# Minibinder design against a DUF2799 domain-containing protein

A tryptophan is the most distinctive residue of this site on the DUF2799 domain-containing protein from Symbiopectobacterium. Its broad indole ring projects from a helix, next to a glutamate. Another helix and the adjoining loops complete the surface that faces our 70-residue minibinder.

Target sequence: MRFGYVLCLTLVLASCQISQTPSPERSHSLWYNMGLNDAMTGNVVKDNDALVEWSGDTAIDRSHYLRGYQDGQATLCHATQLEEWGKAGKDFPASCDGTENAEQLRQIWQKHAAQNY

Starting binder sequence: ESMMMRMMKKMYSEIKKLIASGKLSSKAKAKMEMIANMLKQMLNEGDESEEAQENFAKLARMYMRELAKQ

Backbone model:
Amino acid sequence: MRFGYVLCLTLVLASCQISQTPSPERSHSLWYNMGLNDAMTGNVVKDNDALVEWSGDTAIDRSHYLRGYQDGQATLCHATQLEEWGKAGKDFPASCDGTENAEQLRQIWQKHAAQNY
Amino acid sequence: ESMMMRMMKKMYSEIKKLIASGKLSSKAKAKMEMIANMLKQMLNEGDESEEAQENFAKLARMYMRELAKQ
């Protein structure tokens, strides 16, 4: 079978993570994308054991996972999104519980969830 | 359209059919849905860099590992 295999394992230079600003190039990491998906789908952050189980790989990159998770929280955890989640009958996204405005978002969500019933 | 994009679209389609079959356990379905979501994101981005190829290879291994459990 002739697939383009990843024979080029480039040595990734150790990046300094002192800067707290999100980097666009990190959006291509598999670990970043797992974190983004978890947050956007309303799931709690995975611990290292869960990351190993879900990826099948013991060489996890938690720092990129957490960056993706934080970006997903920043995308999902807003009033308009939580209004839509409430109207759709979805549970309050657990990923938004740890955000700055969690109490206000829960109130918005609950208002629209009650209207759905 | 590159071979990589065609392979990703094919894998996405197969995963969606498997999810729709109703034959997956709750845990298997959740894992397949995560793989499908990440594939869809990669297809939307259209990135074919070396990093994107490595990500697809990893997703493919995750898919095959989960499929083998079925």

All structures here are predicted, and every effect on binding is computed from them rather than measured. Each variant is made from, and compared with, the working design, meaning the best binder so far.

## The centre of the interface: target L30, N33 and M34

The M38Q+D47G variant is predicted to be a far weaker binder than the starting design. Binder M38, on helix 2, originally rests against target N33 and M34, while loop residue D47 has no stable partner. The variant cannot be placed reliably on the target. A polar amide may suit this packing site poorly, though glycine could also loosen the loop.

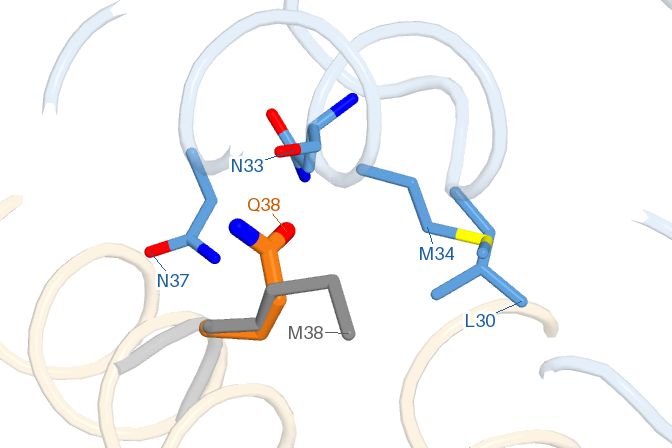
M38Q overlaid on the earlier pose, with the old side chain in gray, the new one in orange, and target L30, N33, M34 and N37 in blue. These views use one predicted model apiece and draw its polar contacts as dashes; a bond that most other predictions lack is treated as absent in the text.

Judged against the starting design, the modelled hold of M38V+E50I+E54I is looser. Valine still meets target N33 and M34, and binder positions 50 and 54, on helix 3, make no lasting contact before or after. Short, β-branched valine may fill the space less well and favor a helix less than methionine does. A new hydrogen bond from binder K31 to the backbone of target W54 does not make up the difference.

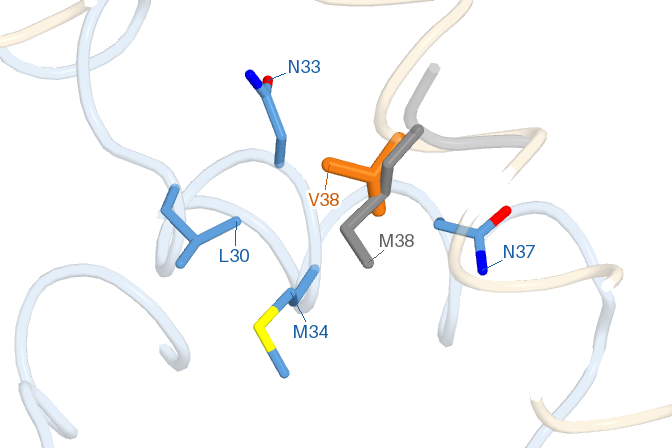
M38V beside target L30, N33, M34 and N37.

Following E54M+K58Q, the complex is predicted to bind less well. Binder E54 has no regular partner, but K58 lies against target L30 and forms a salt bridge with target D57. Glutamine cannot supply that positive charge, which is a plausible cost, although the variant yields no dependable structure in which to check it.

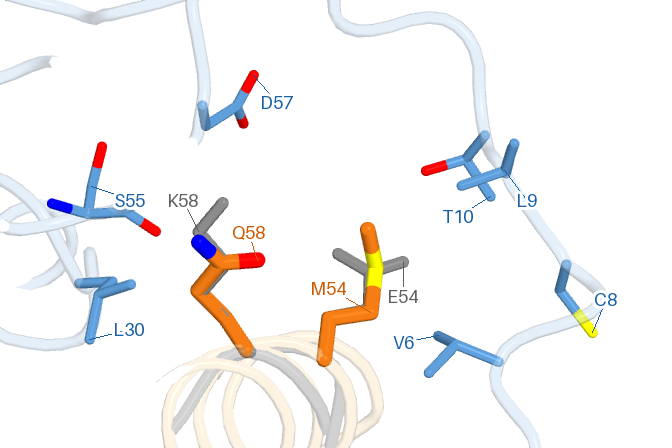
E54M+K58Q overlaid on the earlier pose, with target residues including L30, S55 and D57.

The L59F variant is computed to be a much weaker binder. Binder L59, on helix 3, sits against target L30, and with phenylalanine there the binding arrangement becomes uncertain. Both side chains are hydrophobic, so the rigid ring may simply fit badly among its present neighbours.

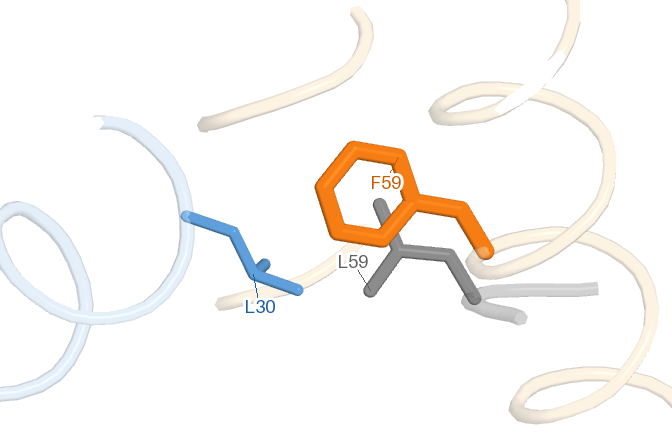
L59F next to target L30.

The predicted grip of A30L+M38V+D47M is looser than that of the starting design, which remains the working design. Binder L30 only grazes target W54, as alanine does, and V38 keeps the contacts with target N33 and M34. Binder M47 gains packing against target R26 and S27, and the binder shifts position. Valine at 38 is again a suspect, though it is not tested alone. Notice that added contacts need not improve a design.

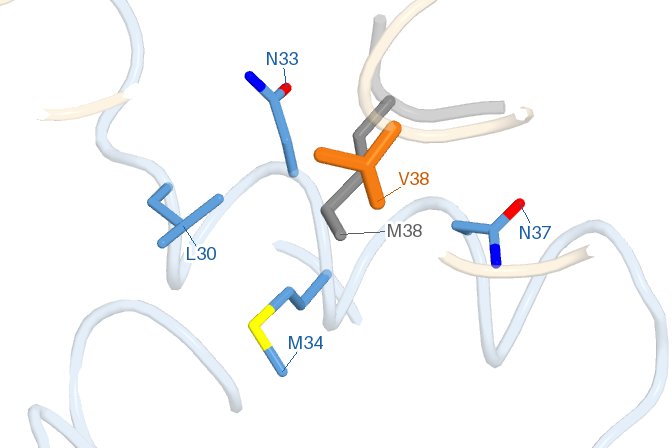
M38V among target L30, N33, M34 and N37.

## The target loop around H28 and the helix that follows

Following E51Q, the complex shows greatly improved predicted binding, and this variant becomes the working design. Binder E51, on helix 3, leans on target H28, whereas Q51 reaches both S27 and H28. Glutamine keeps nearly the shape of glutamate but drops its charge. A reasonable inference is that the neutral amide sheds water more cheaply as it settles against the loop.

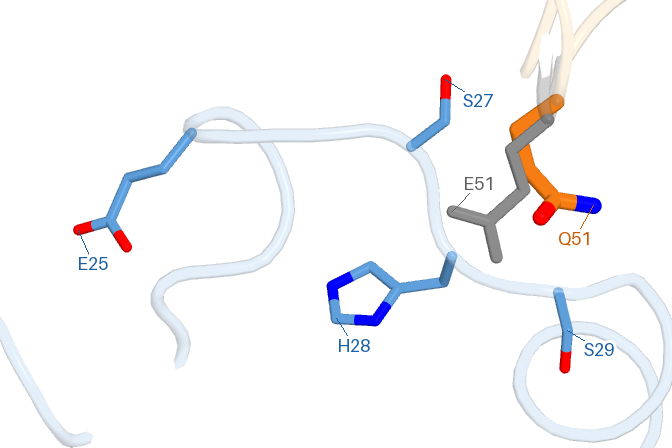
E51Q with target E25, S27, H28 and S29.

The N37D+M62Q variant is expected to be a far weaker binder than the new working design. Before mutation, binder N37 hydrogen-bonds to target N37, and binder M62 covers target S55. Afterwards, no trustworthy pose emerges. Aspartate removes a side-chain hydrogen-bond donor and adds a charge, while glutamine makes a packing residue polar. Either could be responsible.

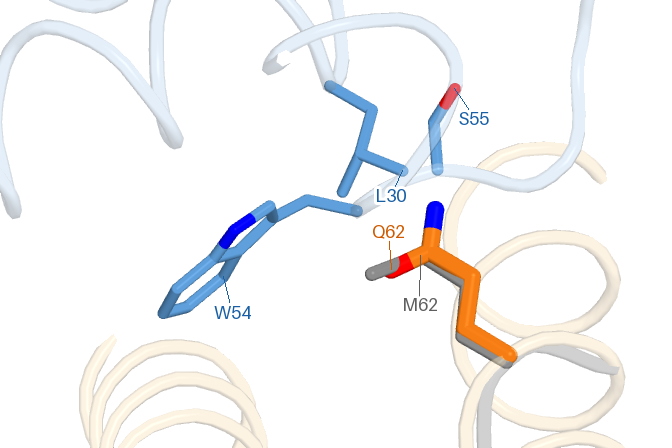
M62Q overlaid on the earlier pose, near target L30, W54 and S55.

Against the working design, the modelled hold of Q51H is much looser. Where glutamine fits against target S27 and H28, histidine only skims S27, H28 and S29. Binder N55 also loses a hydrogen bond to the backbone of target L30. Removing the negative charge is evidently not enough, and the flexible shape of glutamine probably matters too.

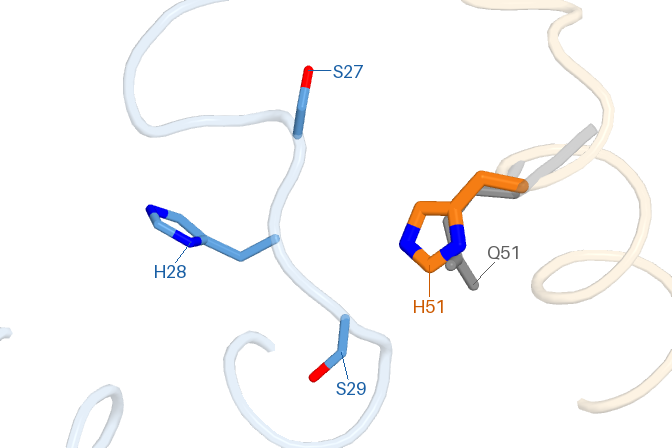
Q51H beside target S27, H28 and S29, with the old binder overlaid on the new pose.

With S26K+Q41M, predicted binding improves, and both mutations are carried forward. Binder position 26 has no persistent contact in either form. Further along helix 2, Q41 hardly reaches target N33 and L36, but M41 nestles against N33, L36 and N37. Binder A30 also gains packing with target W54, as does binder N37 with target N37. Methionine's flexible, nonpolar chain is the likelier contributor, although the two mutations are not separated.

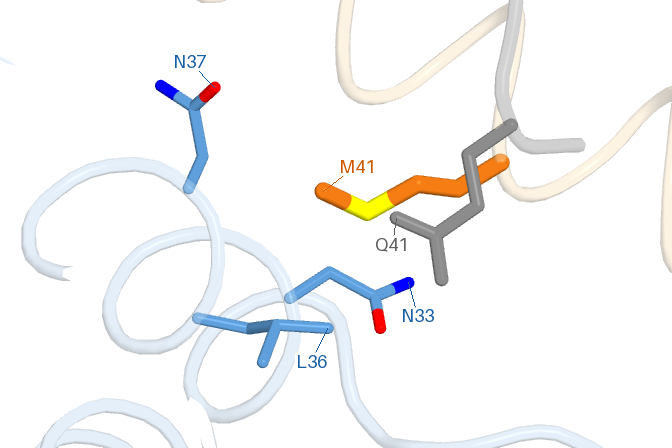
Q41M facing target N33, L36 and N37.

The N55S variant is predicted to be a far weaker binder. Binder N55, on helix 3, hydrogen-bonds to the backbone of target H28 and L30 and also lies against L30. Serine makes only glancing contact with target H28, S29 and L30. The binder moves, losing the contacts of its D47 and Q51 with target S27 and of its A30 with target W54. Serine is probably too short to reproduce bonds that keep the interface aligned.

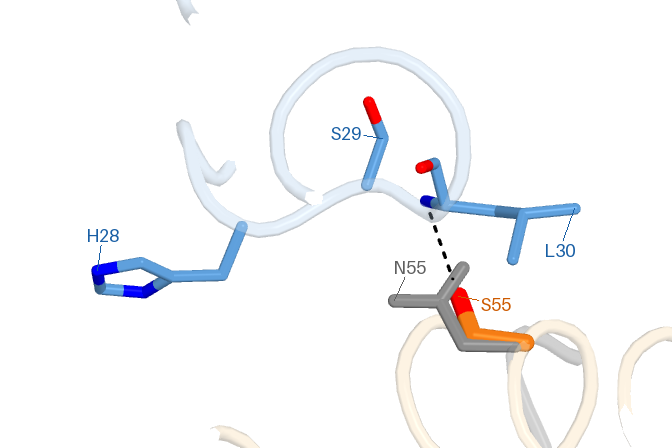
N55S near target H28, S29 and L30, with the old binder overlaid on the new pose.

## From the centre to target W54

The computed hold of M8A+M38L+L59Y is firmer, so all three mutations enter the working design. Binder position 8, on helix 1, has no steady partner before or after, and L38 preserves packing with target N33 and M34. Binder Y59 keeps the contact with target L30 and adds a hydrogen bond to target N33, while binder positions 38 and 55 stop packing against L30.

Compare this with L59F. The tyrosine hydroxyl may give the ring a polar anchor, or leucine at 38 may leave room for it. This variant cannot distinguish those explanations.

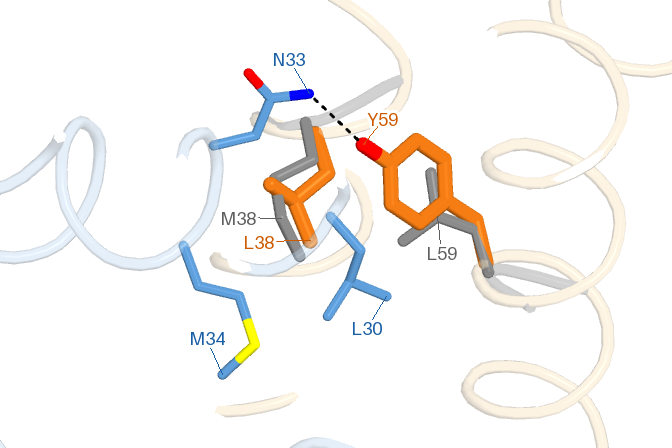
M38L+L59Y with target L30, N33 and M34.

Following K31Y, the modelled complex shows severely impaired binding. Binder K31, on helix 2, does two jobs: its charged tip pairs with target E53, and its chain lies against target W54. The tyrosine variant has no reliable placement. An aromatic ring might seem a natural partner for tryptophan, but it cannot form the salt bridge and may be too bulky here.

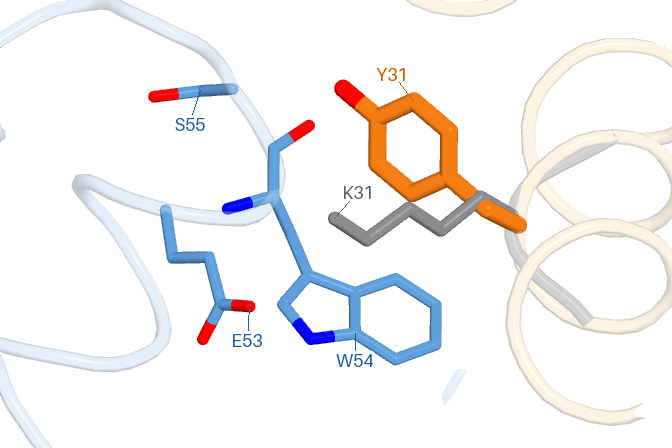
K31Y overlaid on the earlier pose, beside target E53, W54 and S55.

The M34F+N37H variant is predicted to bind far more weakly than the working design. Binder F34 retains methionine's contacts with target M34 and W54 and also reaches target N37. Binder H37, however, only brushes target N37 and T41, giving up asparagine's hydrogen bond and packing. Binder A30, E45 and Q51 lose contacts too. Two larger rings on one face of helix 2 may disturb its seating, but neither can be blamed alone.

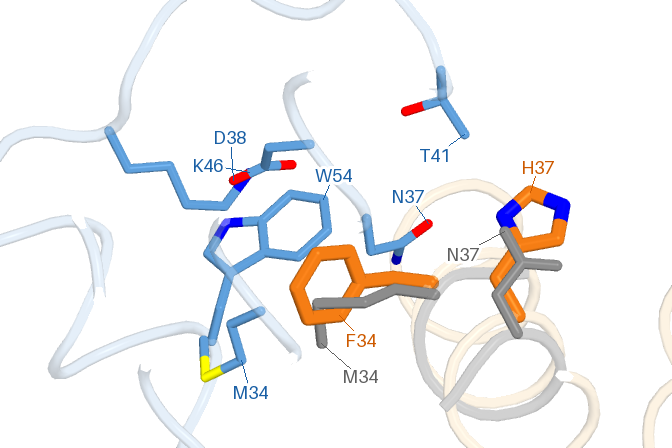
M34F+N37H with target residues including M34, N37, T41 and W54.

## Polar contacts along target R26 to L30

The modelled hold of E45S is about as firm as before, and the working design stays unchanged. Binder E45, at the end of helix 2, hydrogen-bonds to target S27, whereas serine finds no lasting partner. Binder Q51 also loses its contact with target S29, and binder K58 its salt bridge with target D57. These interactions appear dispensable here, which cautions against explaining E54M+K58Q by charge alone.

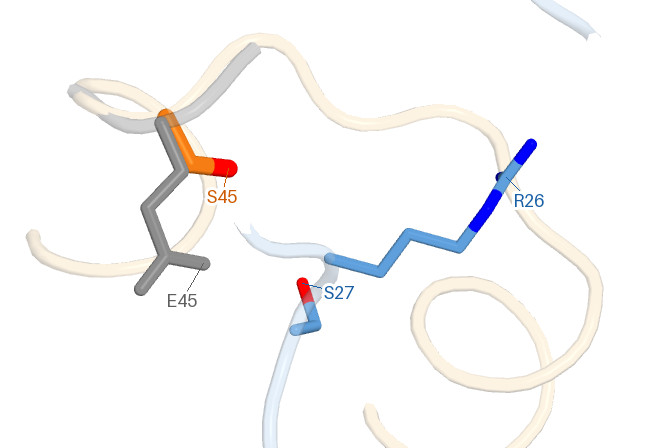
E45S near target R26 and S27.

After L38K+N55D, predicted binding is greatly impaired. In the working design, binder L38 sits against target N33 and M34, and binder N55 bonds to the backbone of target H28 and L30. The variant gives no convincing complex. Both mutations put a charge into a closely fitted site, where losing the surrounding water is likely to be costly.

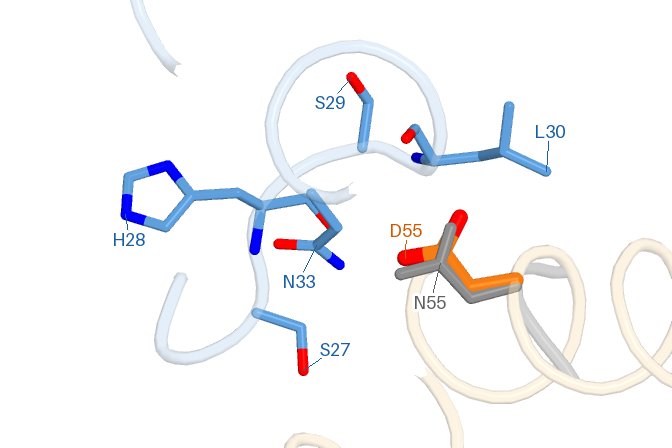
N55D overlaid on the earlier pose, with target S27, H28, S29, L30 and N33.

The L43I+N55D variant is computed to be a weaker binder. Binder position 43 makes no consistent contact with either side chain. Binder D55 trades asparagine's backbone bonds for one to the backbone of target S29, and rests against H28 and S29. Binder E45 and D47 lose hydrogen bonds to target S27. Asparagine's side chain both donates and accepts hydrogen bonds, while charged aspartate only accepts, which may explain the rearrangement.

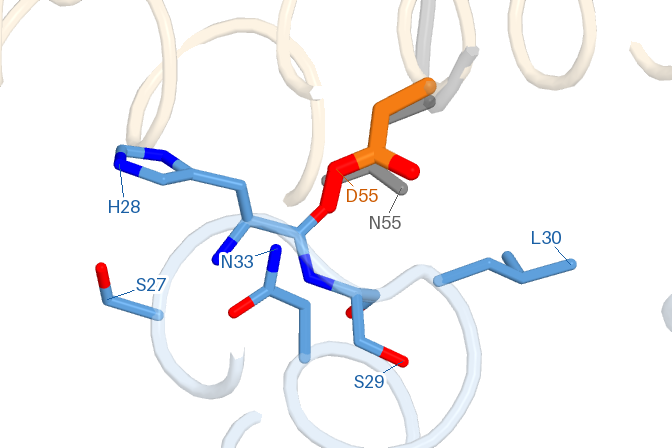
N55D beside target S27, H28, S29, L30 and N33.

The predicted hold of S13N+E45S is neither clearly firmer nor looser, and the mutations are not kept. Binder position 13, on helix 1, has no settled contact either way. Binder S45 scarcely reaches target S27, losing glutamate's hydrogen bond, and the contacts of binder Q51 with target S29 and binder K58 with target D57 again disappear. This supports a minor role for E45.

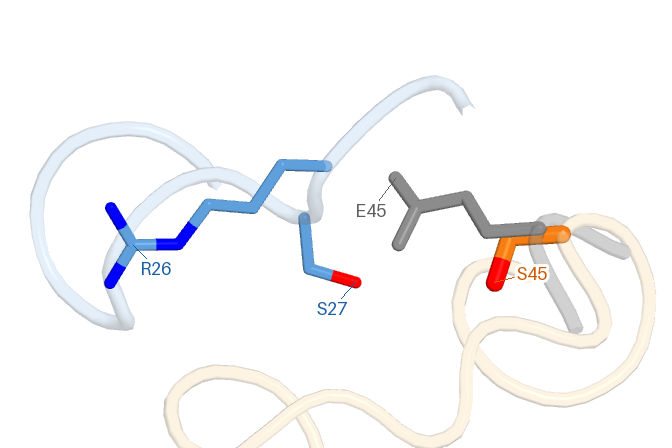
E45S alongside target R26 and S27.

Following K31H+M41Y+E45V, the complex is expected to bind much less well. The mutations replace the binder's lysine at target E53 and W54, its methionine at target N33, L36 and N37, and its glutamate at target S27. The resulting pose is too uncertain to reveal new contacts. Losing lysine recalls K31Y, but the bulk of tyrosine or the branching of valine could also contribute.

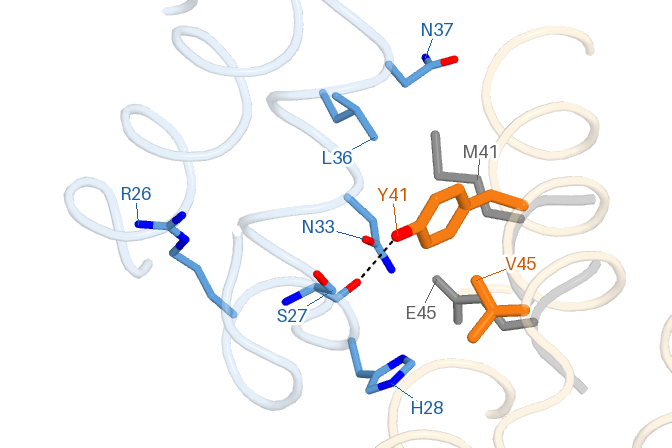
M41Y+E45V with target R26, S27, H28, N33, L36 and N37.

The Y12R+N55D variant is predicted to be a weaker binder than the working design. Neither residue at binder position 12 steadily engages the target. Binder D55 hydrogen-bonds to target S29 in place of the H28 and L30 backbone, and binder E45 and D47 lose their bonds to target S27. A similar loss accompanies L43I+N55D, which points to aspartate as the probable cause.

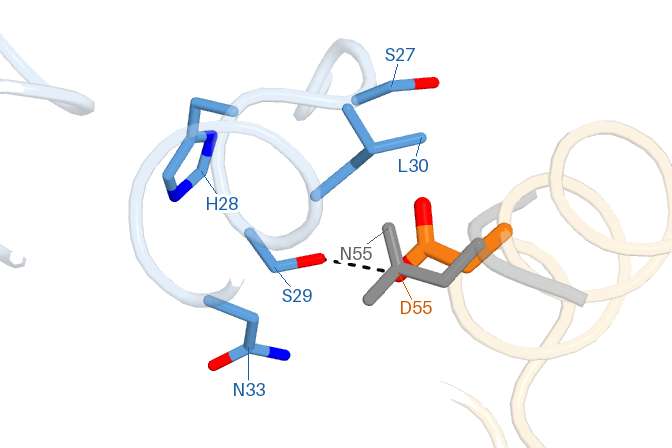
N55D among target S27, H28, S29, L30 and N33.

## The whole interface

The best design overall carries M8A+S26K+M38L+Q41M+E51Q+L59Y. It is predicted to bind far better than the starting design, and its interface is modelled with confidence.

Final binder sequence: ESMMMRMAKKMYSEIKKLIASGKLSKKAKAKMEMIANLLKMMLNEGDESEQAQENFAKYARMYMRELAKQ

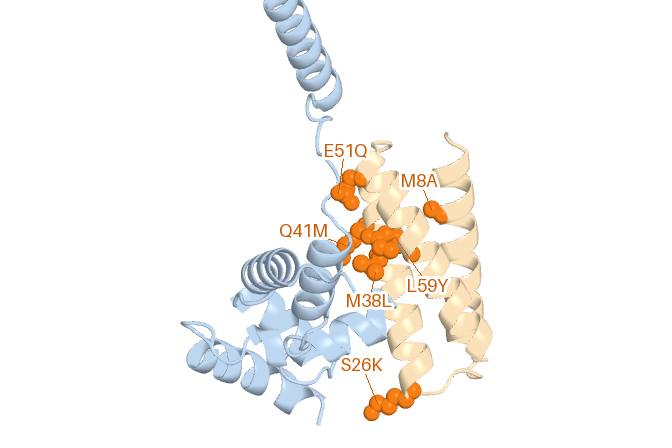
The whole final complex, with the target in pale blue, the binder in pale orange, and side chains that differ from the start as orange spheres.

What does this target want from a binder? Along target S27 to L30, the predictions favor neutral amides on binder helix 3: Q51 to lie against the loop and N55 to hydrogen-bond to the backbone. At target E53 and W54, they favor binder K31, which offers both a positive charge and a long chain for packing. Single mutations support all three choices.

In the centre, where the evidence comes mostly from combined mutations, the predictions favor flexible nonpolar side chains at binder M34, L38 and M41, with M62 over target S55. Binder N37 supplies a hydrogen bond to target N37, and binder K58 rests against target L30. Binder Y59, in the company of L38, joins packing against target L30 with a hydrogen bond to target N33. Binder position 45 tolerates serine.

The predictions argue against a ring at binder position 31, glutamate or histidine at 51, and serine or aspartate at 55, as well as phenylalanine at 59 while 38 is methionine. More tentatively, they discourage polar, charged or β-branched residues at 38 and paired rings at 34 and 37.